Reading a nanobody interface: mutations against adenosylcobinamide kinase

The target is adenosylcobinamide kinase from an Oscillospiraceae bacterium, possibly a single domain of it.

Target sequence: MIMVTGGAYEGKTDFVKSHFCCDIIDGRNCDFESVFTVECISNYHLLVKRLIENKQNVIEFTESLFRKNPDLIVIINEIGCGIVPLEKSDRIWREQVGKAGCMIAEKSDTVVRLICGIPTVIKGEL

Starting nanobody, the first parent, numbered sequentially along the chain: EVQLVESGGGLVQAGGSLRLSCAASGSIADARFMGWYRQAPGKQRVVVASINSYGVISYSNSVKGRFTISRDNAKNTVYLQMNSLKPEDTAVYYCWLVDRYYRKYWGQGTQVTVSS

Here is the predicted structure of the unmutated complex.
């Protein structure tokens, strides 16, 4: 498993497309079951938001990912930097993304962080 | 480096069957993903069927129930059994593999033509 992280609009999806030449599904609108059979998912943090809204257990879903698709490339935004949201639902979402991100990073052989389109390997190697 | 060679393509009438084979030059046991794409004339290459490293199989909706992917690790070969073929299945079929280092490899493709 590979995790690609960084802030919004930091070039994560373009990096993954150019480096791995893989097909990418979008966590904003994909079917939840699609993540178990694809090469790469973008916007995993928005998939987490949709899981919460559909009363799904984010931690259990993320654990099933390790069992069903251990080779997935996960693109996820860093959330929790900047202004703390006023809405309780947004704070819950940020916490769940943080937990899922830590789980994915632990299971990943490689973790890459993008800043302004510049990749930095923070775990493993490319 | 893995080389992939497809075989088994050809001309077939609608309702017919073909079996594609993809021979790999190395072990496929460690592959993260492997399977089949197809490219119809003037269209983008799209996934048909895949197997992940845990043996989980996926099919595109257009081929579910008609196509069957399988692999033989001892022969380093992946198969696509295509039944109930339709004219819209006419395409170049590419074998593909993602190795343990996330490097992606393609075969040269084999033409499948389904006549009405």
């Amino acid at each position: 498993m590979i995790m690609v992280t960084g802030g919004a609009y930091e070039g994560k999806t373009d990096f993954v497309k150019s480096h791995f030449c893989c097909d990418i599904i979008d966590g904003r609108n994909c079917d939840f079951e699609s993540v178990f059979t694809v090469e790469c998912i973008s916007n995993y943090h928005l998939l987490v938001k949709r899981l919460i809204e559909n009363k799904q257990n984010v931690i259990e879903f993320t654990e099933s990912l390790f069992r069903k698709n251990p080779d997935l490339i996960v693109i996820i935004n860093e959330i929790g930097c900047g202004i703390v949201p006023l809405e309780k639902s947004d704070r819950i979402w940020r916490e769940q993304v943080g937990k899922a991100g830590c789980m994915i990073a632990e299971k990943s052989d490689t973790v890459v962080r993008l800043i302004c389109g510049i990749p930095t390997v923070i775990k493993g190697e490319l | 480096e893995v080389q992939l060679v497809e075989s088994g393509g050809g001309l077939v009438q609608a309702g017919g069957s073909l079996r594609l084979s993809c021979a790999a030059s190395g072990s496929i046991a460690d592959a993260r993903f492997m399977g089949w794409y197809r490219q119809a004339p003037g269209k983008q290459r799209v996934v048909v069927a895949s197997i992940n490293s845990y043996g989980v199989i996926s099919y595109s909706n257009s081929v579910k129930g008609r196509f069957t992917i399988s692999r033989d690790n001892a022969k380093n070969t992946v198969y696509l059994q295509m039944n109930s073929l339709k004219p819209e299945d006419t395409a170049v079929y590419y074998c593909w593999l993602v190795d343990r280092y996330y490097r992606k490899y393609w075969g040269q493709g084999t033409q499948v033509t389904v006549s009405s």

Every structure and every effect on binding described here is a computational call, based on how a structure prediction model judged the interface; nothing was measured.

Where does the variant with W to H at position 96 stand relative to the parent in predicted binding to the target?

Result: Predicted to be far behind the parent, which stays as it was. W96 sits in the third binding loop (CDR3), where its broad aromatic face lies against the target's E39. With H96, the model no longer settles on a trustworthy placement. A likely reason is that histidine's smaller ring covers less of the target's surface.

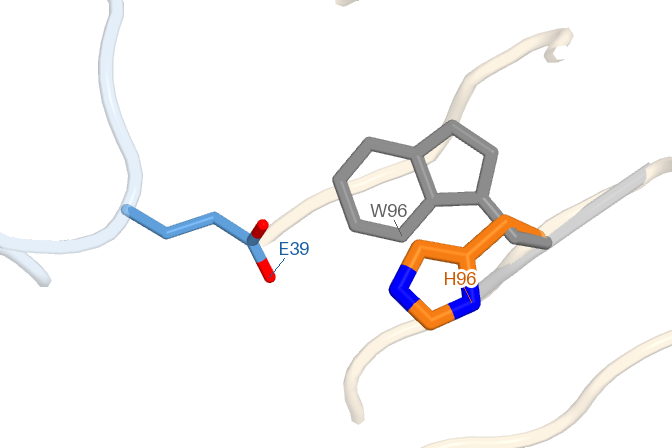
W to H at position 96 with target residue E39; the old side chain is gray, the new one orange and the target blue. The close-ups each come from a single predicted structure, whose polar contacts are dashed; only those that persist from model to model count as bonds in the text.

In what direction, if any, would N to G at position 52 together with Y to D at position 102 move binding to the target?

Result: Downward, by a large predicted margin, so neither mutation is kept. N52, in CDR2, hydrogen-bonds through its side chain to the backbone of the target's K68. Y102, in CDR3, nestles among the target's I2, F20, D71 and I73 and hydrogen-bonds to the backbone of M1 and D71. The double variant gives no dependable pose. Glycine has no side chain to offer K68, and aspartate probably suits a partly greasy, partly acidic site poorly. The pair doesn't show which loss matters more.

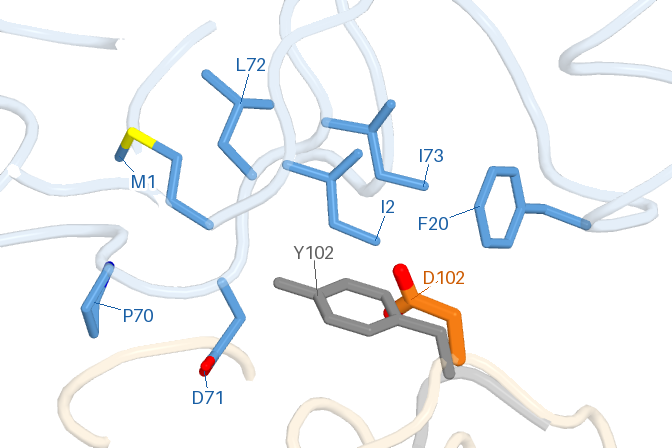
Y to D at position 102, with target residues M1, I2, F20, P70, D71, L72 and I73.

Briefly: Y to Q at position 102, and predicted binding?

Result: Predicted to impair it greatly; the parent keeps Y102. Here position 102 changes alone. Glutamine is polar and uncharged, so it could still hydrogen-bond in principle, yet the model finds no pose it can trust. The inference is that polarity alone is not enough here: glutamine lacks the aromatic ring that tyrosine lays against I2, F20 and I73.

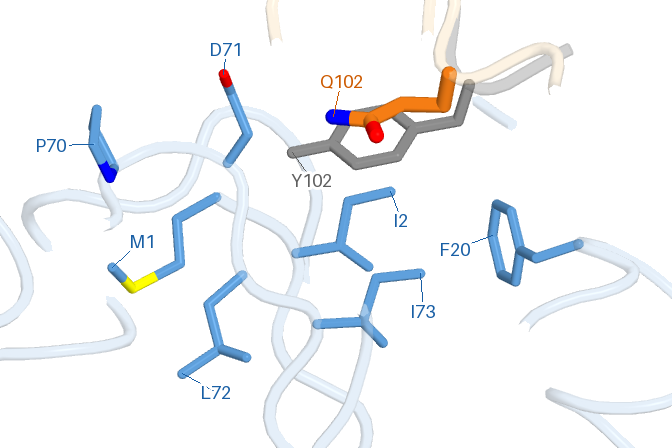
Y to Q at position 102, with target residues M1, I2, F20, P70, D71, L72 and I73.

Is complex formation with the target favoured or disfavoured by F to N at position 33 together with S to L at position 58?

Result: Strongly disfavoured, the prediction says, and the parent is unchanged. F33, in CDR1, rests against the target's V38, E39, N69 and D71. S58, at the far end of CDR2, touches T37. With both replaced, the predicted interface loses its definition. Asparagine is smaller than phenylalanine and has no ring, which may leave the surface around V38 poorly covered. Leucine is bulkier than serine and could crowd T37. The two effects can't be separated here.

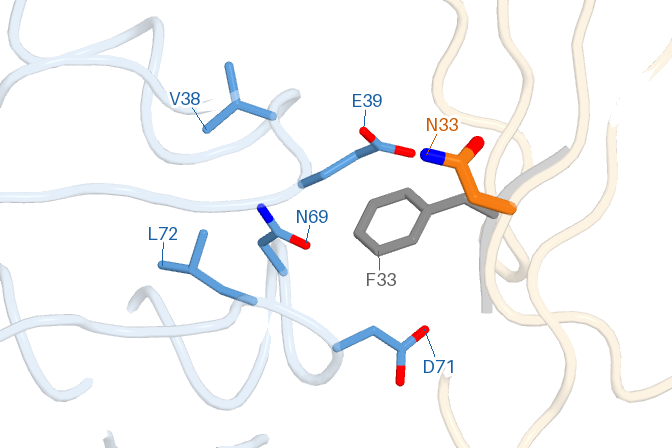
F to N at position 33, with target residues V38, E39, N69, D71 and L72.

Where does the variant with S to D at position 53 stand relative to the parent in predicted binding?

Result: Well behind it, by prediction, so S53 remains. This CDR2 serine hydrogen-bonds to the side chain of the target's D71. Aspartate is also polar, but the model can't place the variant with any confidence. Charge offers a plausible reason: D53 would bring a negative group up to a target residue that is itself negative.

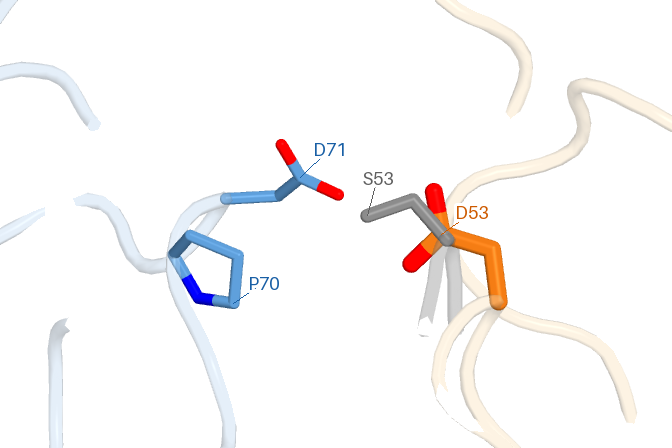
S to D at position 53, with target residues P70 and D71.

In what direction, if any, would Y to P at position 102 move binding to the target?

Result: Sharply downward, as predicted, and the parent stands. Y102 again gives up its contacts with I2, F20, D71 and I73, along with its hydrogen bonds to the backbone of M1 and D71. No reliable arrangement replaces them. Proline is nonpolar, but it is small and has neither an aromatic ring nor a hydroxyl, so it probably can't do either part of tyrosine's job.

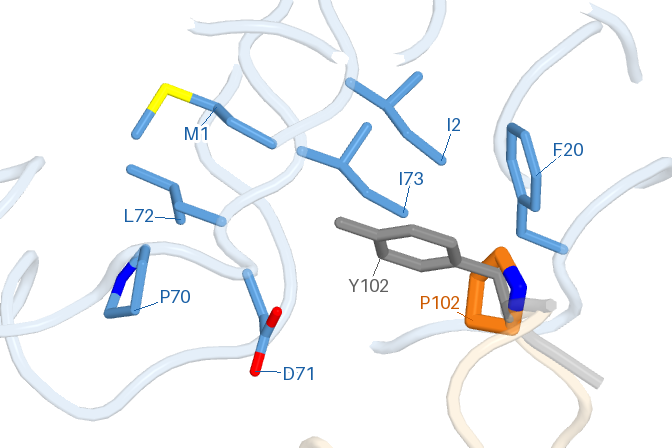
Y to P at position 102, with target residues M1, I2, F20, P70, D71, L72 and I73.

Briefly: S to Y at position 53 together with Y to W at position 102, and predicted binding?

Result: Predicted to impair it badly; neither mutation is carried forward. In the parent, S53 hydrogen-bonds to D71, and Y102 fills its site among I2, F20, D71 and I73. The double variant has no pose the model stands behind. Tryptophan keeps an aromatic surface but is larger than tyrosine and lacks its hydroxyl, while Y53 puts a big ring where a small side chain sat. Either change could be responsible, or both.

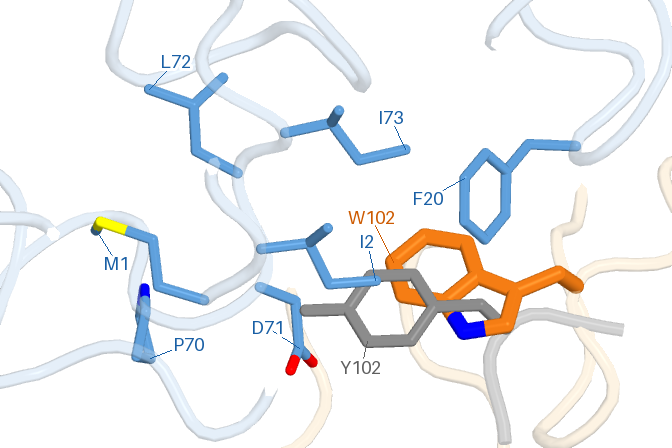
Y to W at position 102, with target residues M1, I2, F20, P70, D71, L72 and I73.

Is complex formation with the target favoured or disfavoured by S to G at position 50?

Result: Disfavoured, and by a wide margin in the prediction, so S50 stays. This CDR2 serine only grazes the target's T37 in the parent, yet without its side chain the model loses a convincing pose. So slight a contact doesn't explain so large a drop. Glycine's extra backbone flexibility may loosen the loop, but that is only a possibility.

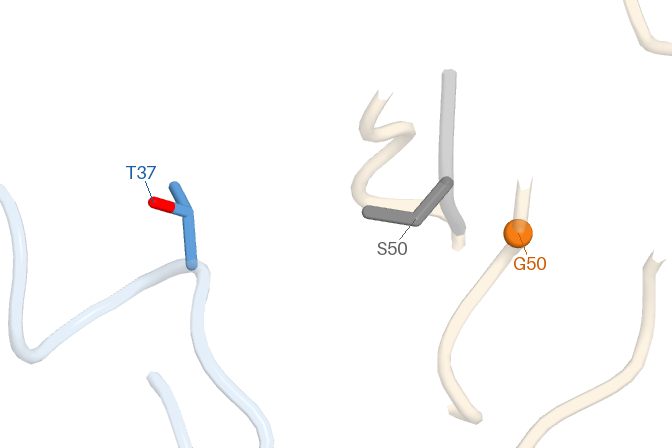
S to G at position 50, with target residue T37.

Where does the variant with F to T at position 33 stand relative to the parent in predicted binding?

Result: Far behind, according to the prediction; F33 is retained. The CDR1 phenylalanine covers V38, E39, N69 and D71, and none of those contacts can be confidently assigned to T33. Threonine is much smaller and has no ring, so it probably leaves much of that surface exposed.

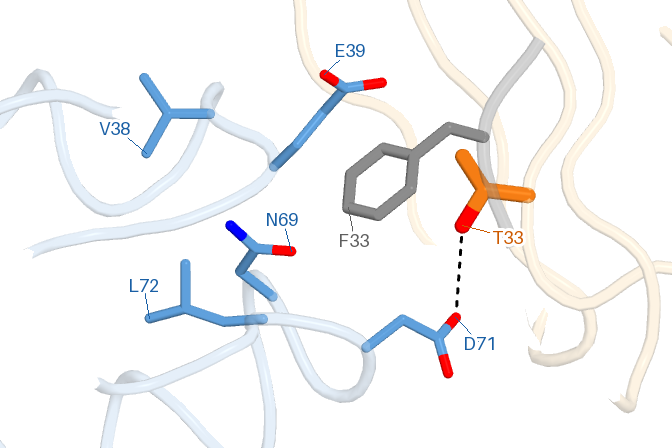
F to T at position 33, with target residues V38, E39, N69, D71 and L72.

In what direction, if any, would F to I at position 33 move binding to the target?

Result: Downward again in the prediction, and by a large step, leaving the parent as it was. Isoleucine is greasy like phenylalanine, but the model still finds no credible placement against V38, E39, N69 and D71. This suggests that being hydrophobic is not sufficient at position 33, and that the flat aromatic ring matters.

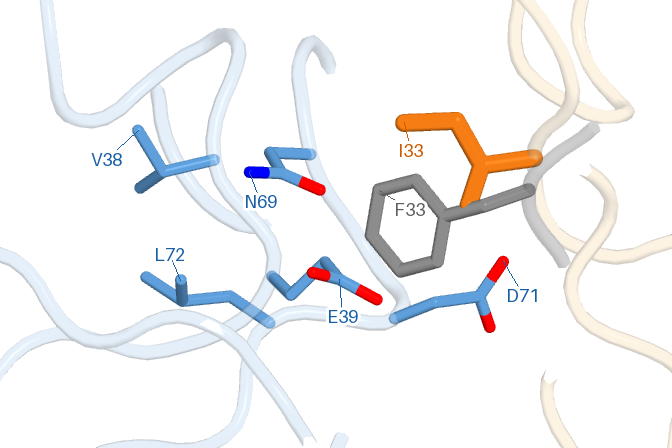
F to I at position 33, with target residues V38, E39, N69, D71 and L72.

Briefly: Y to W at position 54, and predicted binding?

Result: A large predicted impairment, so the parent keeps Y54. This CDR2 tyrosine lies against the target's R67 and P70. Tryptophan is also aromatic, yet the variant yields no pose worth trusting. Its greater bulk may simply not fit between the loop and the target.

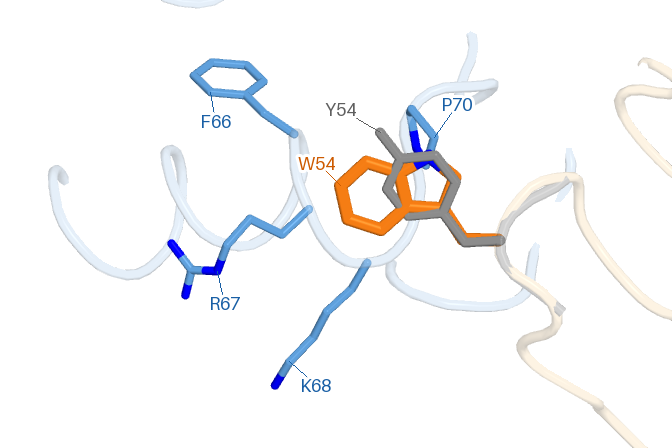
Y to W at position 54, with target residues F66, R67, K68 and P70.

Is complex formation with the target favoured or disfavoured by M to V at position 34?

Result: Strongly disfavoured in the prediction, and M34 stays. This CDR1 residue has no steady contact with the target in the parent, so interface contacts don't explain the result. Valine is shorter than methionine and branched, and might disturb how the neighbouring loop is supported, but nothing here confirms that.

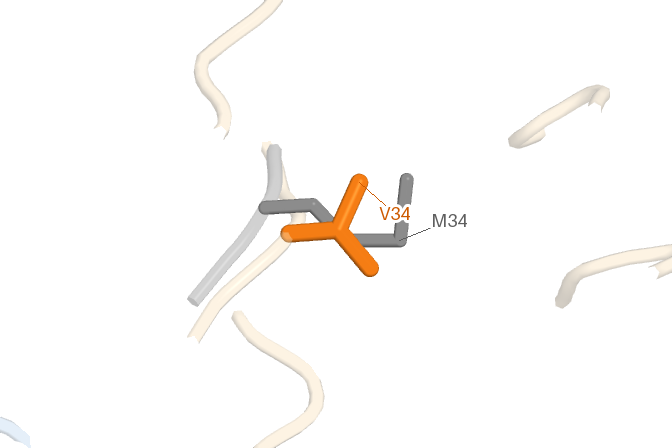
M to V at position 34, with no target residue close enough to be drawn.

Where does the variant with S to F at position 50 together with S to L at position 58 stand relative to the parent in predicted binding?

Result: Predicted to fall far behind, so both serines remain. They sit in and just after the CDR2 turn, and both are close to T37: S58 rests on it and S50 just reaches it. The model can't settle the variant's pose. Two larger, greasy side chains beside one small threonine probably crowd the area, though the pair doesn't reveal which does more harm.

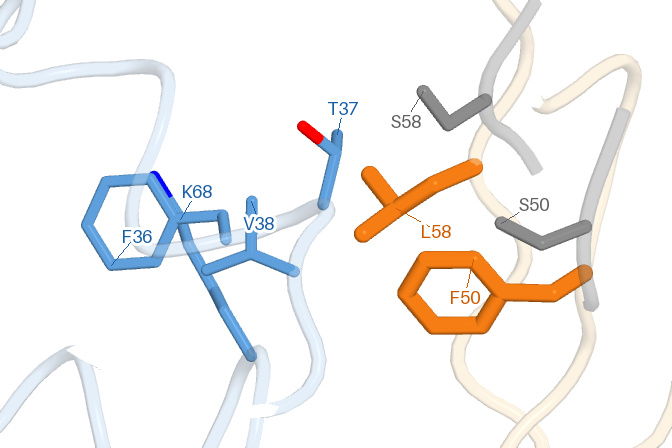
S to F at position 50 and S to L at position 58, with target residues F36, T37, V38 and K68.

In what direction, if any, would F to Y at position 33 together with Y to H at position 54 move binding to the target?

Result: Upward, by a large predicted margin; this variant becomes the new parent, carrying Y33 and H54. Y33 keeps the ring's contacts with V38, E39, N69 and D71 and adds hydrogen bonds to the backbone of V38 and L72 and to the side chain of N69. H54 still touches P70 but no longer R67. The added hydroxyl at position 33 is a likely contributor, but because the mutations arrive together, their shares remain unknown.

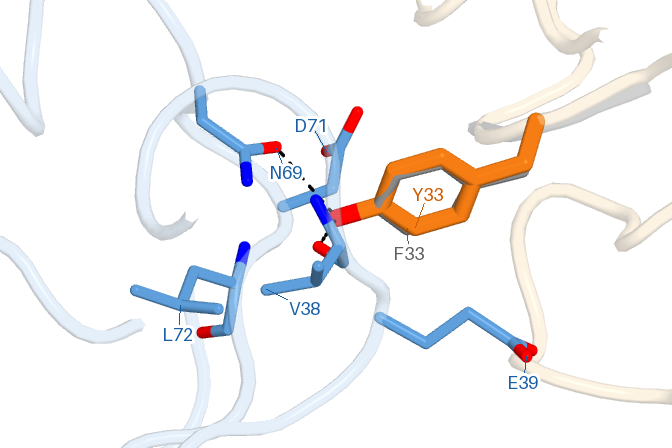
F to Y at position 33, with target residues V38, E39, N69, D71 and L72.

Briefly: R to G at position 32 together with Y to L at position 33, and predicted binding?

Result: Predicted to impair it severely; the parent keeps R32 and Y33. In CDR1, R32 forms a salt bridge with the target's D71, while Y33 supplies its ring contacts and hydrogen bonds. The variant has no well-defined pose. Glycine removes the positive charge facing D71, and leucine has neither ring nor hydroxyl. Both losses are plausible causes, and the pair can't rank them.

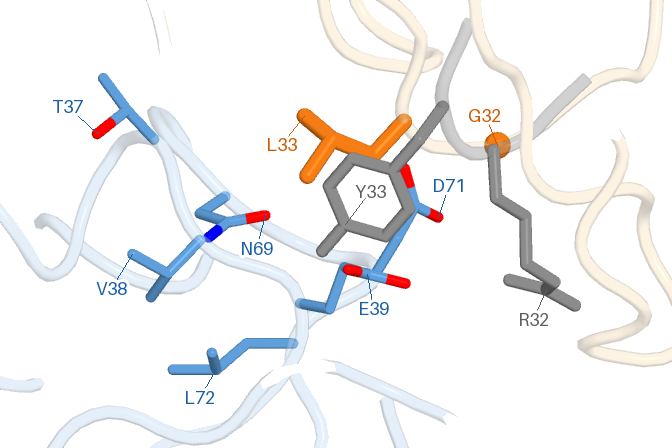
R to G at position 32 and Y to L at position 33, with target residues T37, V38, E39, N69, D71 and L72.

Is complex formation with the target favoured or disfavoured by S to P at position 53?

Result: Heavily disfavoured, by prediction, so S53 stays. The parent's serine hydrogen-bonds to D71, and the model offers no reliable pose for P53. Proline's side chain has no hydroxyl and can't make that bond, which is probably part of the reason.

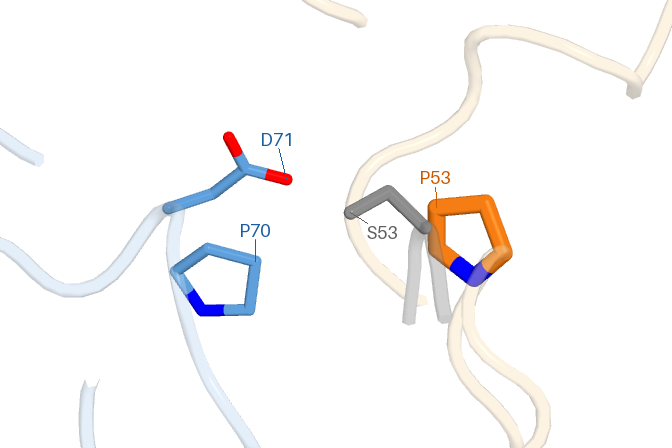
S to P at position 53, with target residues P70 and D71.

Where does the variant with S to G at position 58 stand relative to the parent in predicted binding?

Result: Predicted to be ahead, and it becomes the new parent, now with Y33, H54 and G58. The mutated position itself gives up contact, since G58 only brushes T37. The gains appear nearby: S50 now hydrogen-bonds to the backbone of T37, and Y37, a framework residue, rests against the target's D23. One inference is that removing a side chain here lets its neighbours sit better.

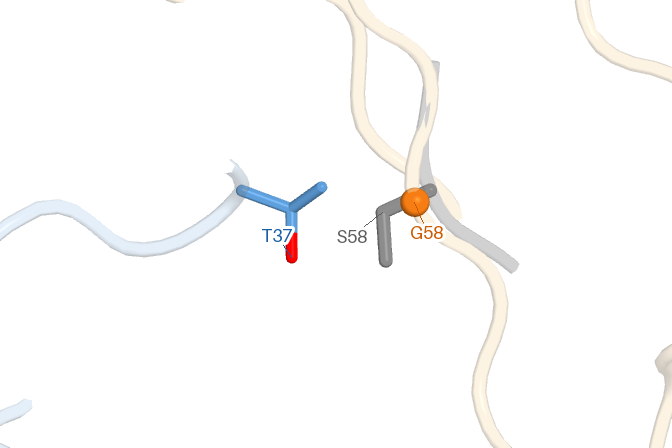
S to G at position 58, with target residue T37.

In what direction, if any, would H to A at position 54 move binding to the target?

Result: Upward in the prediction, so A54 is carried forward. H54 touched only P70, whereas A54 lies against both K68 and P70. The small, nonpolar methyl group probably allows a closer fit than a ring does.

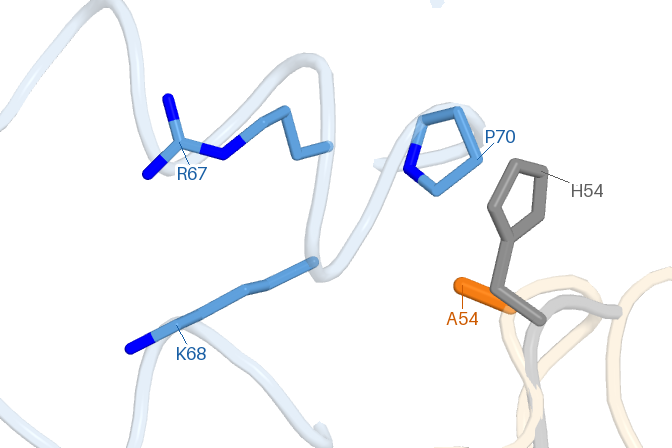
H to A at position 54, with target residues R67, K68 and P70.

That last variant is the overall best. It differs from the starting nanobody by F to Y at position 33, Y to A at position 54 and S to G at position 58. It is predicted to bind far better than the start, with a confidently modelled interface.

Best design: EVQLVESGGGLVQAGGSLRLSCAASGSIADARYMGWYRQAPGKQRVVVASINSAGVIGYSNSVKGRFTISRDNAKNTVYLQMNSLKPEDTAVYYCWLVDRYYRKYWGQGTQVTVSS

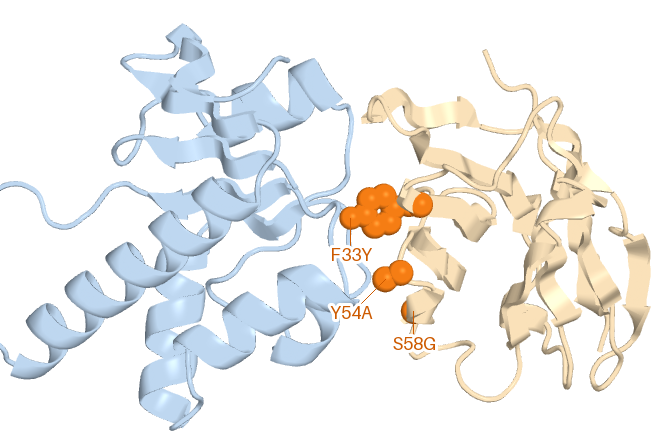
The whole complex, with the target pale blue, the binder pale orange and the side chains that differ from the start shown as orange spheres.

What does this target want from a binder? The predictions favor tyrosine at position 102, whose ring meets I2, F20 and I73 and whose side chain hydrogen-bonds to the backbone of D71. Aspartate, glutamine, proline and tryptophan all fare much worse there, though aspartate and tryptophan were tried only alongside other mutations. Position 33 also appears to want an aromatic ring, preferably tyrosine, over V38, E39, N69 and D71. Asparagine, threonine, isoleucine and leucine are all disfavoured, but tyrosine's own share of its gain was never isolated.

Charge matters too. The target presents acidic D71 and E39, which R32 and K104 meet with positive charge. K104 was never varied, and R32 only in a pair. Keep serine at position 53 beside D71, and avoid aspartate or proline there. Keep tryptophan at position 96 against E39 rather than histidine. N52 hydrogen-bonds to the backbone of F36 and K68 and looks worth keeping, though it too was changed only in a pair.

Along CDR2, the predictions favor small residues: alanine at position 54, where tryptophan does badly, and glycine at position 58, where leucine appears only in unfavourable pairs. Small is not a universal rule, however, since serine at position 50 is favoured over glycine. Finally, leave M34 alone: valine there is predicted to be costly even though the residue has no steady contact with the target.